User: The target is a bacterial Rlx domain protein: MATIKLARSTSCSRCINYAEPRATVKSGFNCDVNYAKTQMKATRMIYGKDDKVQAHTLIQSFKPGEVTPEQANKLGYQLAEKVADGHQVAIYTHTDKDHIHNHLVINSVNMDTGLKFQAHGQKAIQEVKDMNDQMC

The starting binder is a nanobody: QLQLVESGGGLVQPGGSLRLSCEASGFDIIRPRMYWYRQAPGKQRELVAFINRLQKLVYADSVKGRFTISRDNAKNTVYLQMNSLRPEDTAIYYCVTGGREGGRRKAYWGKGTPVTVSS

Computed backbone of the complex, before any changes:
Amino acid sequence: MATIKLARSTSCSRCINYAEPRATVKSGFNCDVNYAKTQMKATRMIYGKDDKVQAHTLIQSFKPGEVTPEQANKLGYQLAEKVADGHQVAIYTHTDKDHIHNHLVINSVNMDTGLKFQAHGQKAIQEVKDMNDQMC
Amino acid sequence: QLQLVESGGGLVQPGGSLRLSCEASGFDIIRPRMYWYRQAPGKQRELVAFINRLQKLVYADSVKGRFTISRDNAKNTVYLQMNSLRPEDTAIYYCVTGGREGGRRKAYWGKGTPVTVSS
Repeated sequence: MATIKLARSTSCSRCINYAEPRATVKSGFNCDVNYAKTQMKATRMIYGKDDKVQAHTLIQSFKPGEVTPEQANKLGYQLAEKVADGHQVAIYTHTDKDHIHNHLVINSVNMDTGLKFQAHGQKAIQEVKDMNDQMC
Repeated sequence: QLQLVESGGGLVQPGGSLRLSCEASGFDIIRPRMYWYRQAPGKQRELVAFINRLQKLVYADSVKGRFTISRDNAKNTVYLQMNSLRPEDTAIYYCVTGGREGGRRKAYWGKGTPVTVSS
């Protein structure tokens, strides 16, 4: 059963710079993962919302032996589709610790509405955890 | 297979106009997001205009009132009408679209068309 940690960041590039170098598998939802920083910044800039919170990070951790790296990345992609529709998400799977885990970097701005992602507070966190439990 | 071909770039004097075209083929979804990016020498690529999935037209502040993005669905072509061009608009212009391949959403880039604005 996977666990979830959700946080927000004022630097989208710092989140990606942390997660990408150690990724065994990476993918992009609504973006090319190889250009994630550029595309996410472009979206924030064109809506005029590149200040303050730029990204949200979601860490999805699996128990040892629960998934392969490829399975984990697919589950991370599916989670992005459920919780962050209309947002660009970069999904980085790490295998260098005891547990396989995903780092999802969610761009703060919705490409279609121009509104920021609402993922703060106990209710929002619980909804993400519930979606993750249903998937697993 | 989704393909994008840009055309219409060239050399133009300040205050002039150009119309860029992006002909798309192989779409597997209706009304995908369509983008115009540009990259000036030594700069990062920036988004200047785009049509989102709600068909809303969105522009960078630097081009508002001068550039117009439009779509001709019958020709599968997206246009960028660029008026009142300035030397700062000199760049390679890229058409970009979202699509699906294997059930995942992907971004596709054109080769780019160069625009030079100078006296």

Where do they meet?

Model: Every contact and binding effect here is predicted from computed structures, not measured. Numbering is sequential along each chain, not by an antibody scheme.

Binder Y37, L47, F50 and V58 cover a largely hydrophobic helical patch, target A42, I46 and Y47. Binder R33, Y35 and residues 52 to 54 meet the target loop carrying M111 and D112. In CDR3, R104 and R105 reach target F29, N30 and Y77. This design is the initial baseline.

User: What happens with R33→Y and V58→D in the binder?

Model: The modelled interface deteriorates. In CDR1, Y33 retains contact with target M111 but loses arginine's hydrogen bond to N30 and salt bridge to D112. In CDR2, V58 rests on target I46 and Y47, whereas D58 only grazes M45 in a shifted pose. A carboxylate probably suits this nonpolar patch poorly.

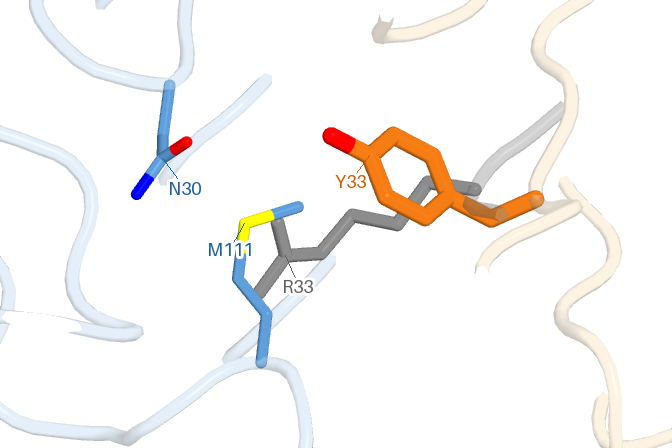
R33→Y near target N30 and M111, old binder overlaid on the new pose, with the old side chain gray, the new orange and target residues blue. In every panel, a dashed line is a polar contact in that particular model; the discussion ignores those that don't recur across predictions.

User: And N52→V with L57→T?

Model: The predicted effect is strongly negative, and the candidate has no reliable placement. Baseline N52 hydrogen-bonds to target Y47 and the backbone of D112, which valine's side chain cannot do. Its CDR2 neighbour L57 has no steady target contact, so position 52 is the likelier cause, though not an isolated one.

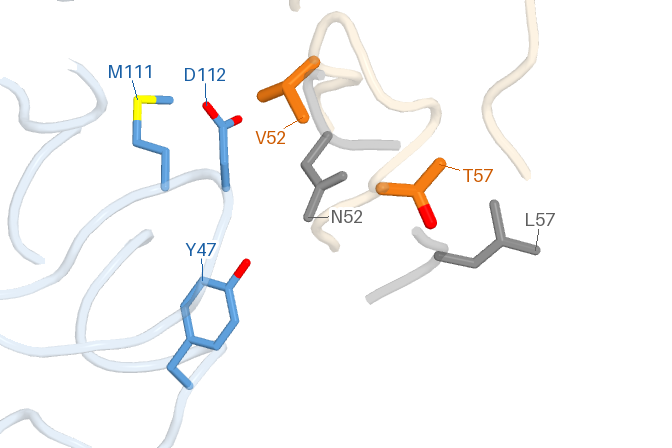
N52→V and L57→T, with target Y47, M111 and D112.

User: What about R53→E and R105→K?

Model: This candidate is predicted to bind far more weakly. In the baseline, the backbones of R53 and R105 hydrogen-bond to target D112 and Y77 respectively, and R105 also engages F29 and N30. Glutamate near the acidic D112 may be repelled, but the new pose is too uncertain to tell.

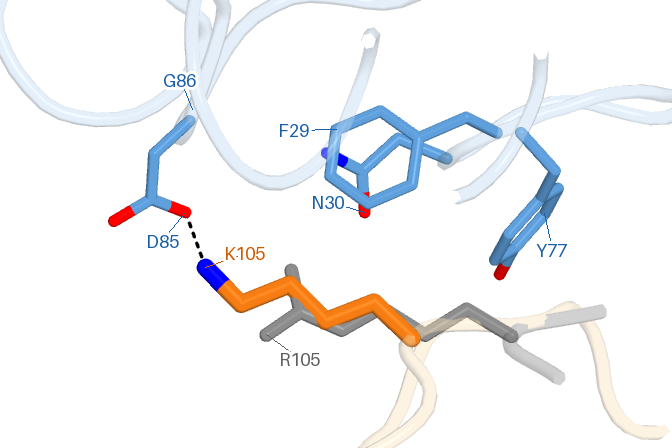
R105→K, with target F29, N30, Y77 and D85.

User: How does N52→V fare with V58→L?

Model: The modelled interface deteriorates sharply, leaving no dependable pose. Leucine preserves the hydrophobic character of the position facing target I46 and Y47, but valine again removes the amide that bonds to Y47 and D112. That shared change plausibly explains both N52→V results.

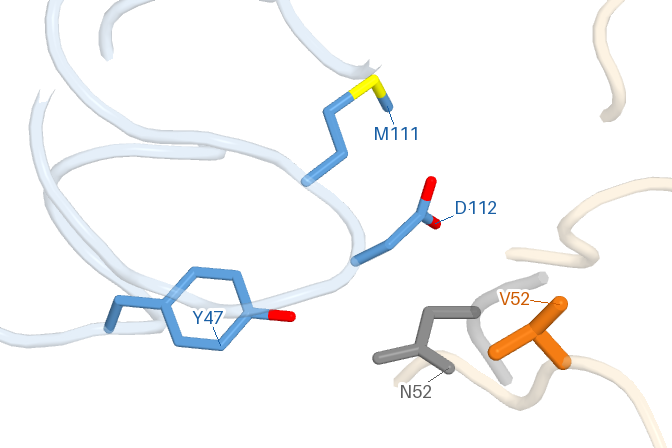
N52→V overlaid on the baseline pose, with target Y47, M111 and D112.

User: Suppose the changes are P32→F and R33→Y?

Model: Binding is predicted to be much weaker. Binder P32 has no steady target contact, although its rigid ring may help shape CDR1. Replacing R33 also removes the charge paired with target D112. Without a trustworthy pose, contacts cannot apportion the loss.

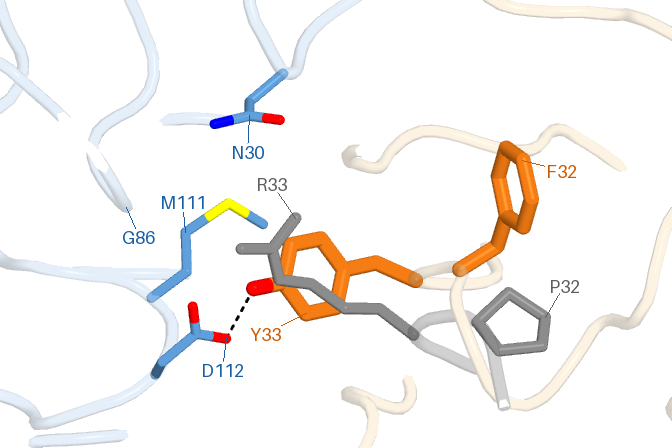
P32→F and R33→Y, with target N30, G86, M111 and D112.

User: What do V58→M and R105→L do?

Model: The predicted effect is roughly neutral, and the baseline stays. The nanobody sits differently, however. Position 105 leaves target F29, N30 and Y77 for T43, I46 and M111, while position 58 leaves the helical patch and merely brushes target K82 and M131. The new leucine may offer that patch an alternative hydrophobic partner.

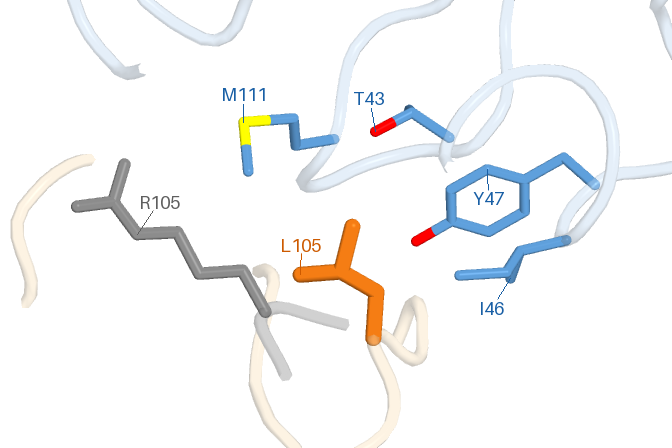
R105→L, old binder overlaid on the new pose, with target T43, I46, Y47 and M111.

User: And R33→L with R105→K?

Model: The candidate is predicted to bind more weakly. L33 still touches target M111 but gives up the polar links to N30 and D112. K105 keeps target F29, bonds backbone to backbone with N30 and forms a salt bridge with E81, while losing the Y77 bond. The pose shifts, taking binder L47 off target A42 and I46. The gains apparently fail to cover the losses.

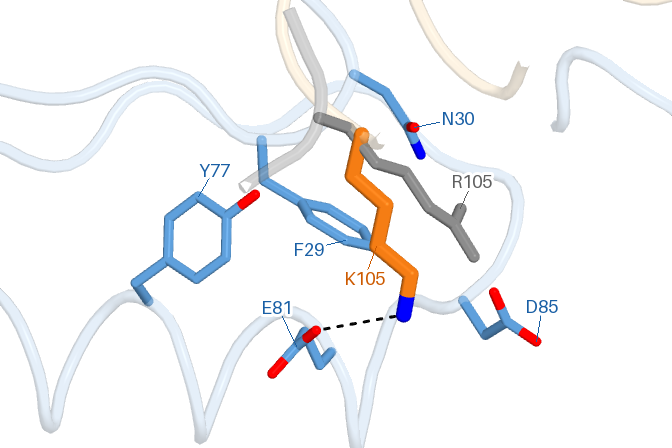
R105→K, with target F29, N30, Y77, E81 and D85.

User: What follows from N52→F and V58→D?

Model: The predicted effect is large and negative, with no convincing placement. Phenylalanine cannot reproduce N52's hydrogen bonds to target Y47 and D112, and aspartate puts charge where valine meets target I46 and Y47. Either could contribute.

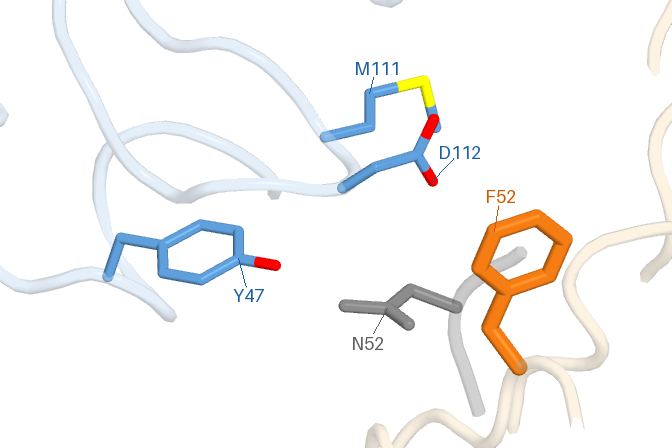
N52→F overlaid on the baseline pose, with target Y47, M111 and D112.

User: How about binder Y35→G and R104→I?

Model: The modelled interface deteriorates greatly. Glycine removes the CDR1 ring lying against target M111, and isoleucine shortens the side chain resting on target Y77. Lost packing is a reasonable guess, but the pose is unresolved.

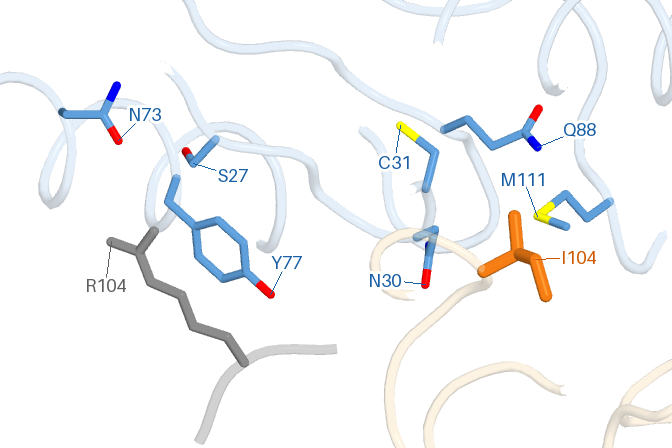
R104→I overlaid on the baseline pose, with target residues including N30, N73 and Y77.

User: And R33→Y together with N52→F?

Model: Weaker binding is predicted. Y33 keeps only target M111, and F52 exchanges the hydrogen bonds to Y47 and D112 for contact with I46. Both positions thus let go of target D112 as the pose shifts, and the added aromatic surface does not seem to compensate.

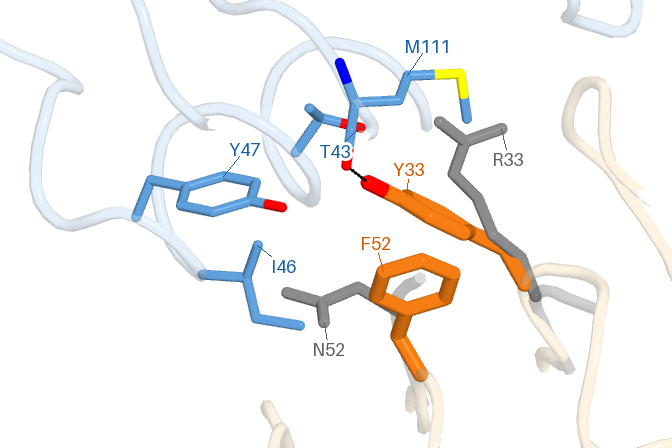
R33→Y and N52→F, old binder overlaid on the new pose, with target T43, I46, Y47 and M111.

User: What about R33→Y with V58→L?

Model: This candidate is predicted to bind far more tightly, and both changes enter the baseline. Y33 again keeps only target M111, while L58 spans A42, M45 and I46 in place of valine's I46 and Y47. In the shifted pose, binder Y35 leaves target M111 to contact Q39 and hydrogen-bond to Q88. Binder Y37 bonds to target T38, and binder L47 leaves the helix.

The candidate with R33→Y and V58→D differs only at position 58, so leucine clearly outperforms aspartate here in the predictions, probably by matching the nonpolar surface. Tyrosine's own contribution is not isolated.

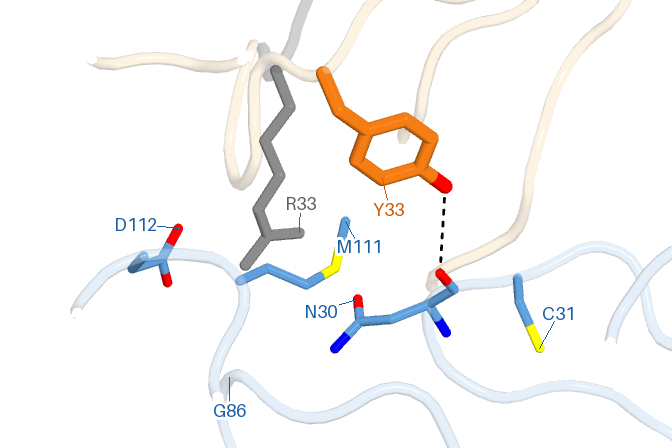
R33→Y, with target N30, C31, G86, M111 and D112.

User: From that baseline, what do N52→I and L58→D do?

Model: The modelled interface deteriorates, and the binder adopts another pose. I52 touches target M45 and I46 but lacks asparagine's bond to Y47. D58 has no steady contact to replace leucine's with target A42, M45 and I46, again suggesting that this patch disfavors a carboxylate.

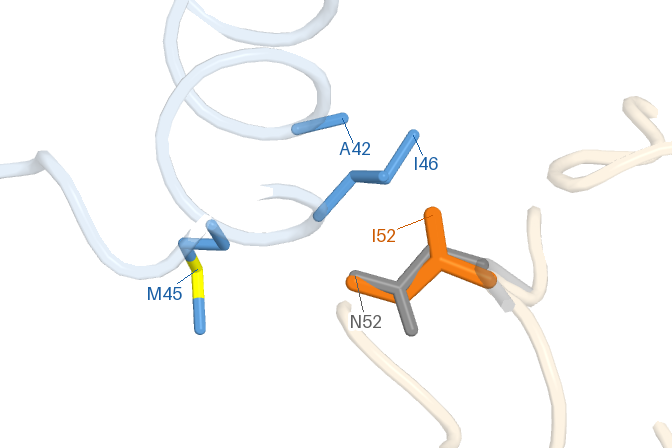
N52→I, old binder overlaid on the new pose, with target A42, M45 and I46.

User: And D28→T with R31→P?

Model: The predicted effect is negative. Neither CDR1 position steadily touches the target before or after, yet binder L58 loses target I46. Direct contacts at the changed positions do not explain this; an altered loop shape might.

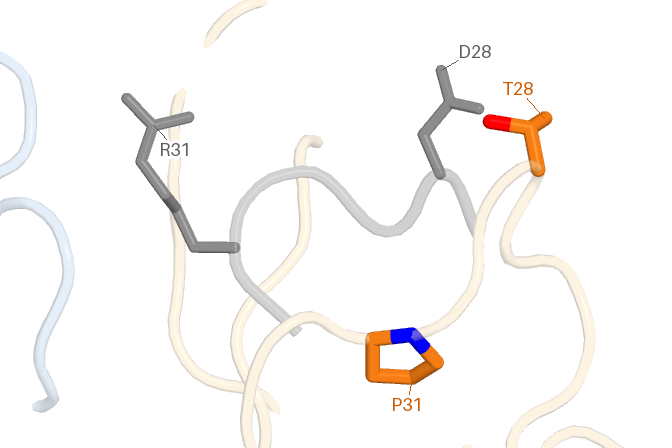
D28→T and R31→P, old binder overlaid on the new pose, with no target residue close enough to draw.

User: How do R31→Y and L54→M fare?

Model: The candidate is predicted to bind much more weakly. Position 31 still makes no steady contact, and M54 only skims target Y47 and D112, whereas leucine rests against Y47. Elsewhere, binder Y35, L58 and R104 lose their links to target Q88, I46 and Y77 respectively. These losses seem to outweigh a new hydrogen bond from Y33 to the target M111 backbone and a salt bridge from R100 to target D85.

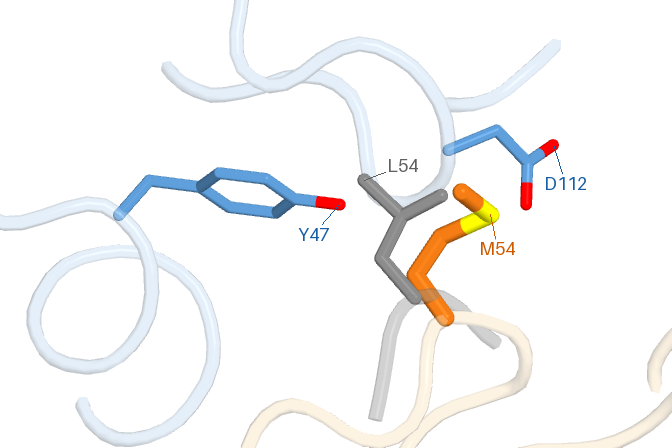
L54→M, with target Y47 and D112.

User: What happens with M34→A and L54→W?

Model: The modelled interface improves, and both changes are carried forward. W54 trades leucine's contact with target Y47 for a hydrogen bond to the backbone of D112, plausibly through its indole NH. Binder position 34 has no steady target contact either way, but alanine could adjust the nanobody's internal packing, so neither change earns sole credit.

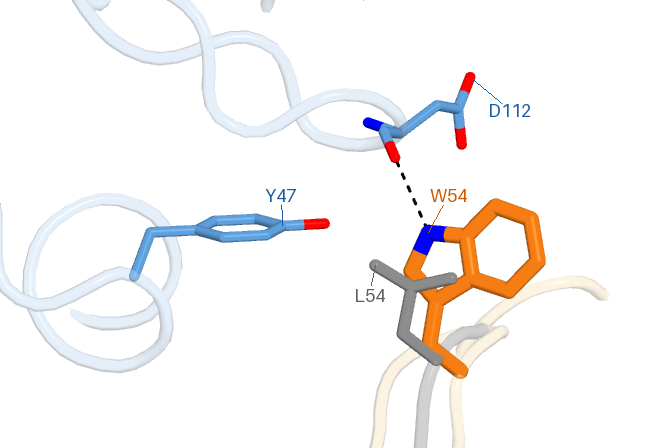
L54→W, with target Y47 and D112.

User: Which design is best overall?

Model: The one carrying R33→Y, M34→A, L54→W and V58→L. It has a confidently modelled interface and is predicted to bind far more tightly than the start.

Its sequence is: QLQLVESGGGLVQPGGSLRLSCEASGFDIIRPYAYWYRQAPGKQRELVAFINRWQKLLYADSVKGRFTISRDNAKNTVYLQMNSLRPEDTAIYYCVTGGREGGRRKAYWGKGTPVTVSS

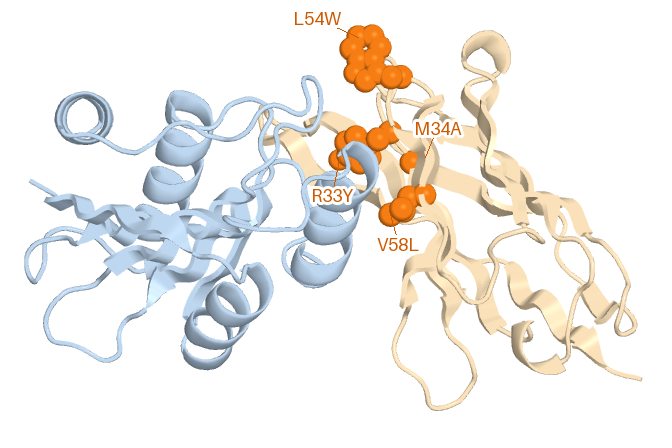
The final complex, target pale blue and binder pale orange, with side chains that differ from the start as orange spheres.

User: What does this target want from a binder?

Model: The predictions favor hydrophobic cover for target A42, M45 and I46, supplied by binder F50 and leucine at 58. Around that patch they favor side chains that can hydrogen-bond: binder N52 to target Y47, W54 to the D112 backbone, and binder Y35 and Y37 to target Q88 and T38.

Aromatic and basic residues complete the modelled interface. Binder Y33 lies against target M111, W109 bonds to target D32, and R104 rests on target Y77. Binder R53 and R105 form salt bridges with target D112 and D85.

The predictions argue against aspartate at binder position 58 and hydrophobic replacements for N52. More tentatively, they discourage an acid at 53, glycine at 35, and treating CDR1 positions 28, 31 and 32 as free to vary. Because the changes come in pairs, combinations matter: Y33 and L58 are favored together, although each also appears in candidates predicted to bind far more weakly.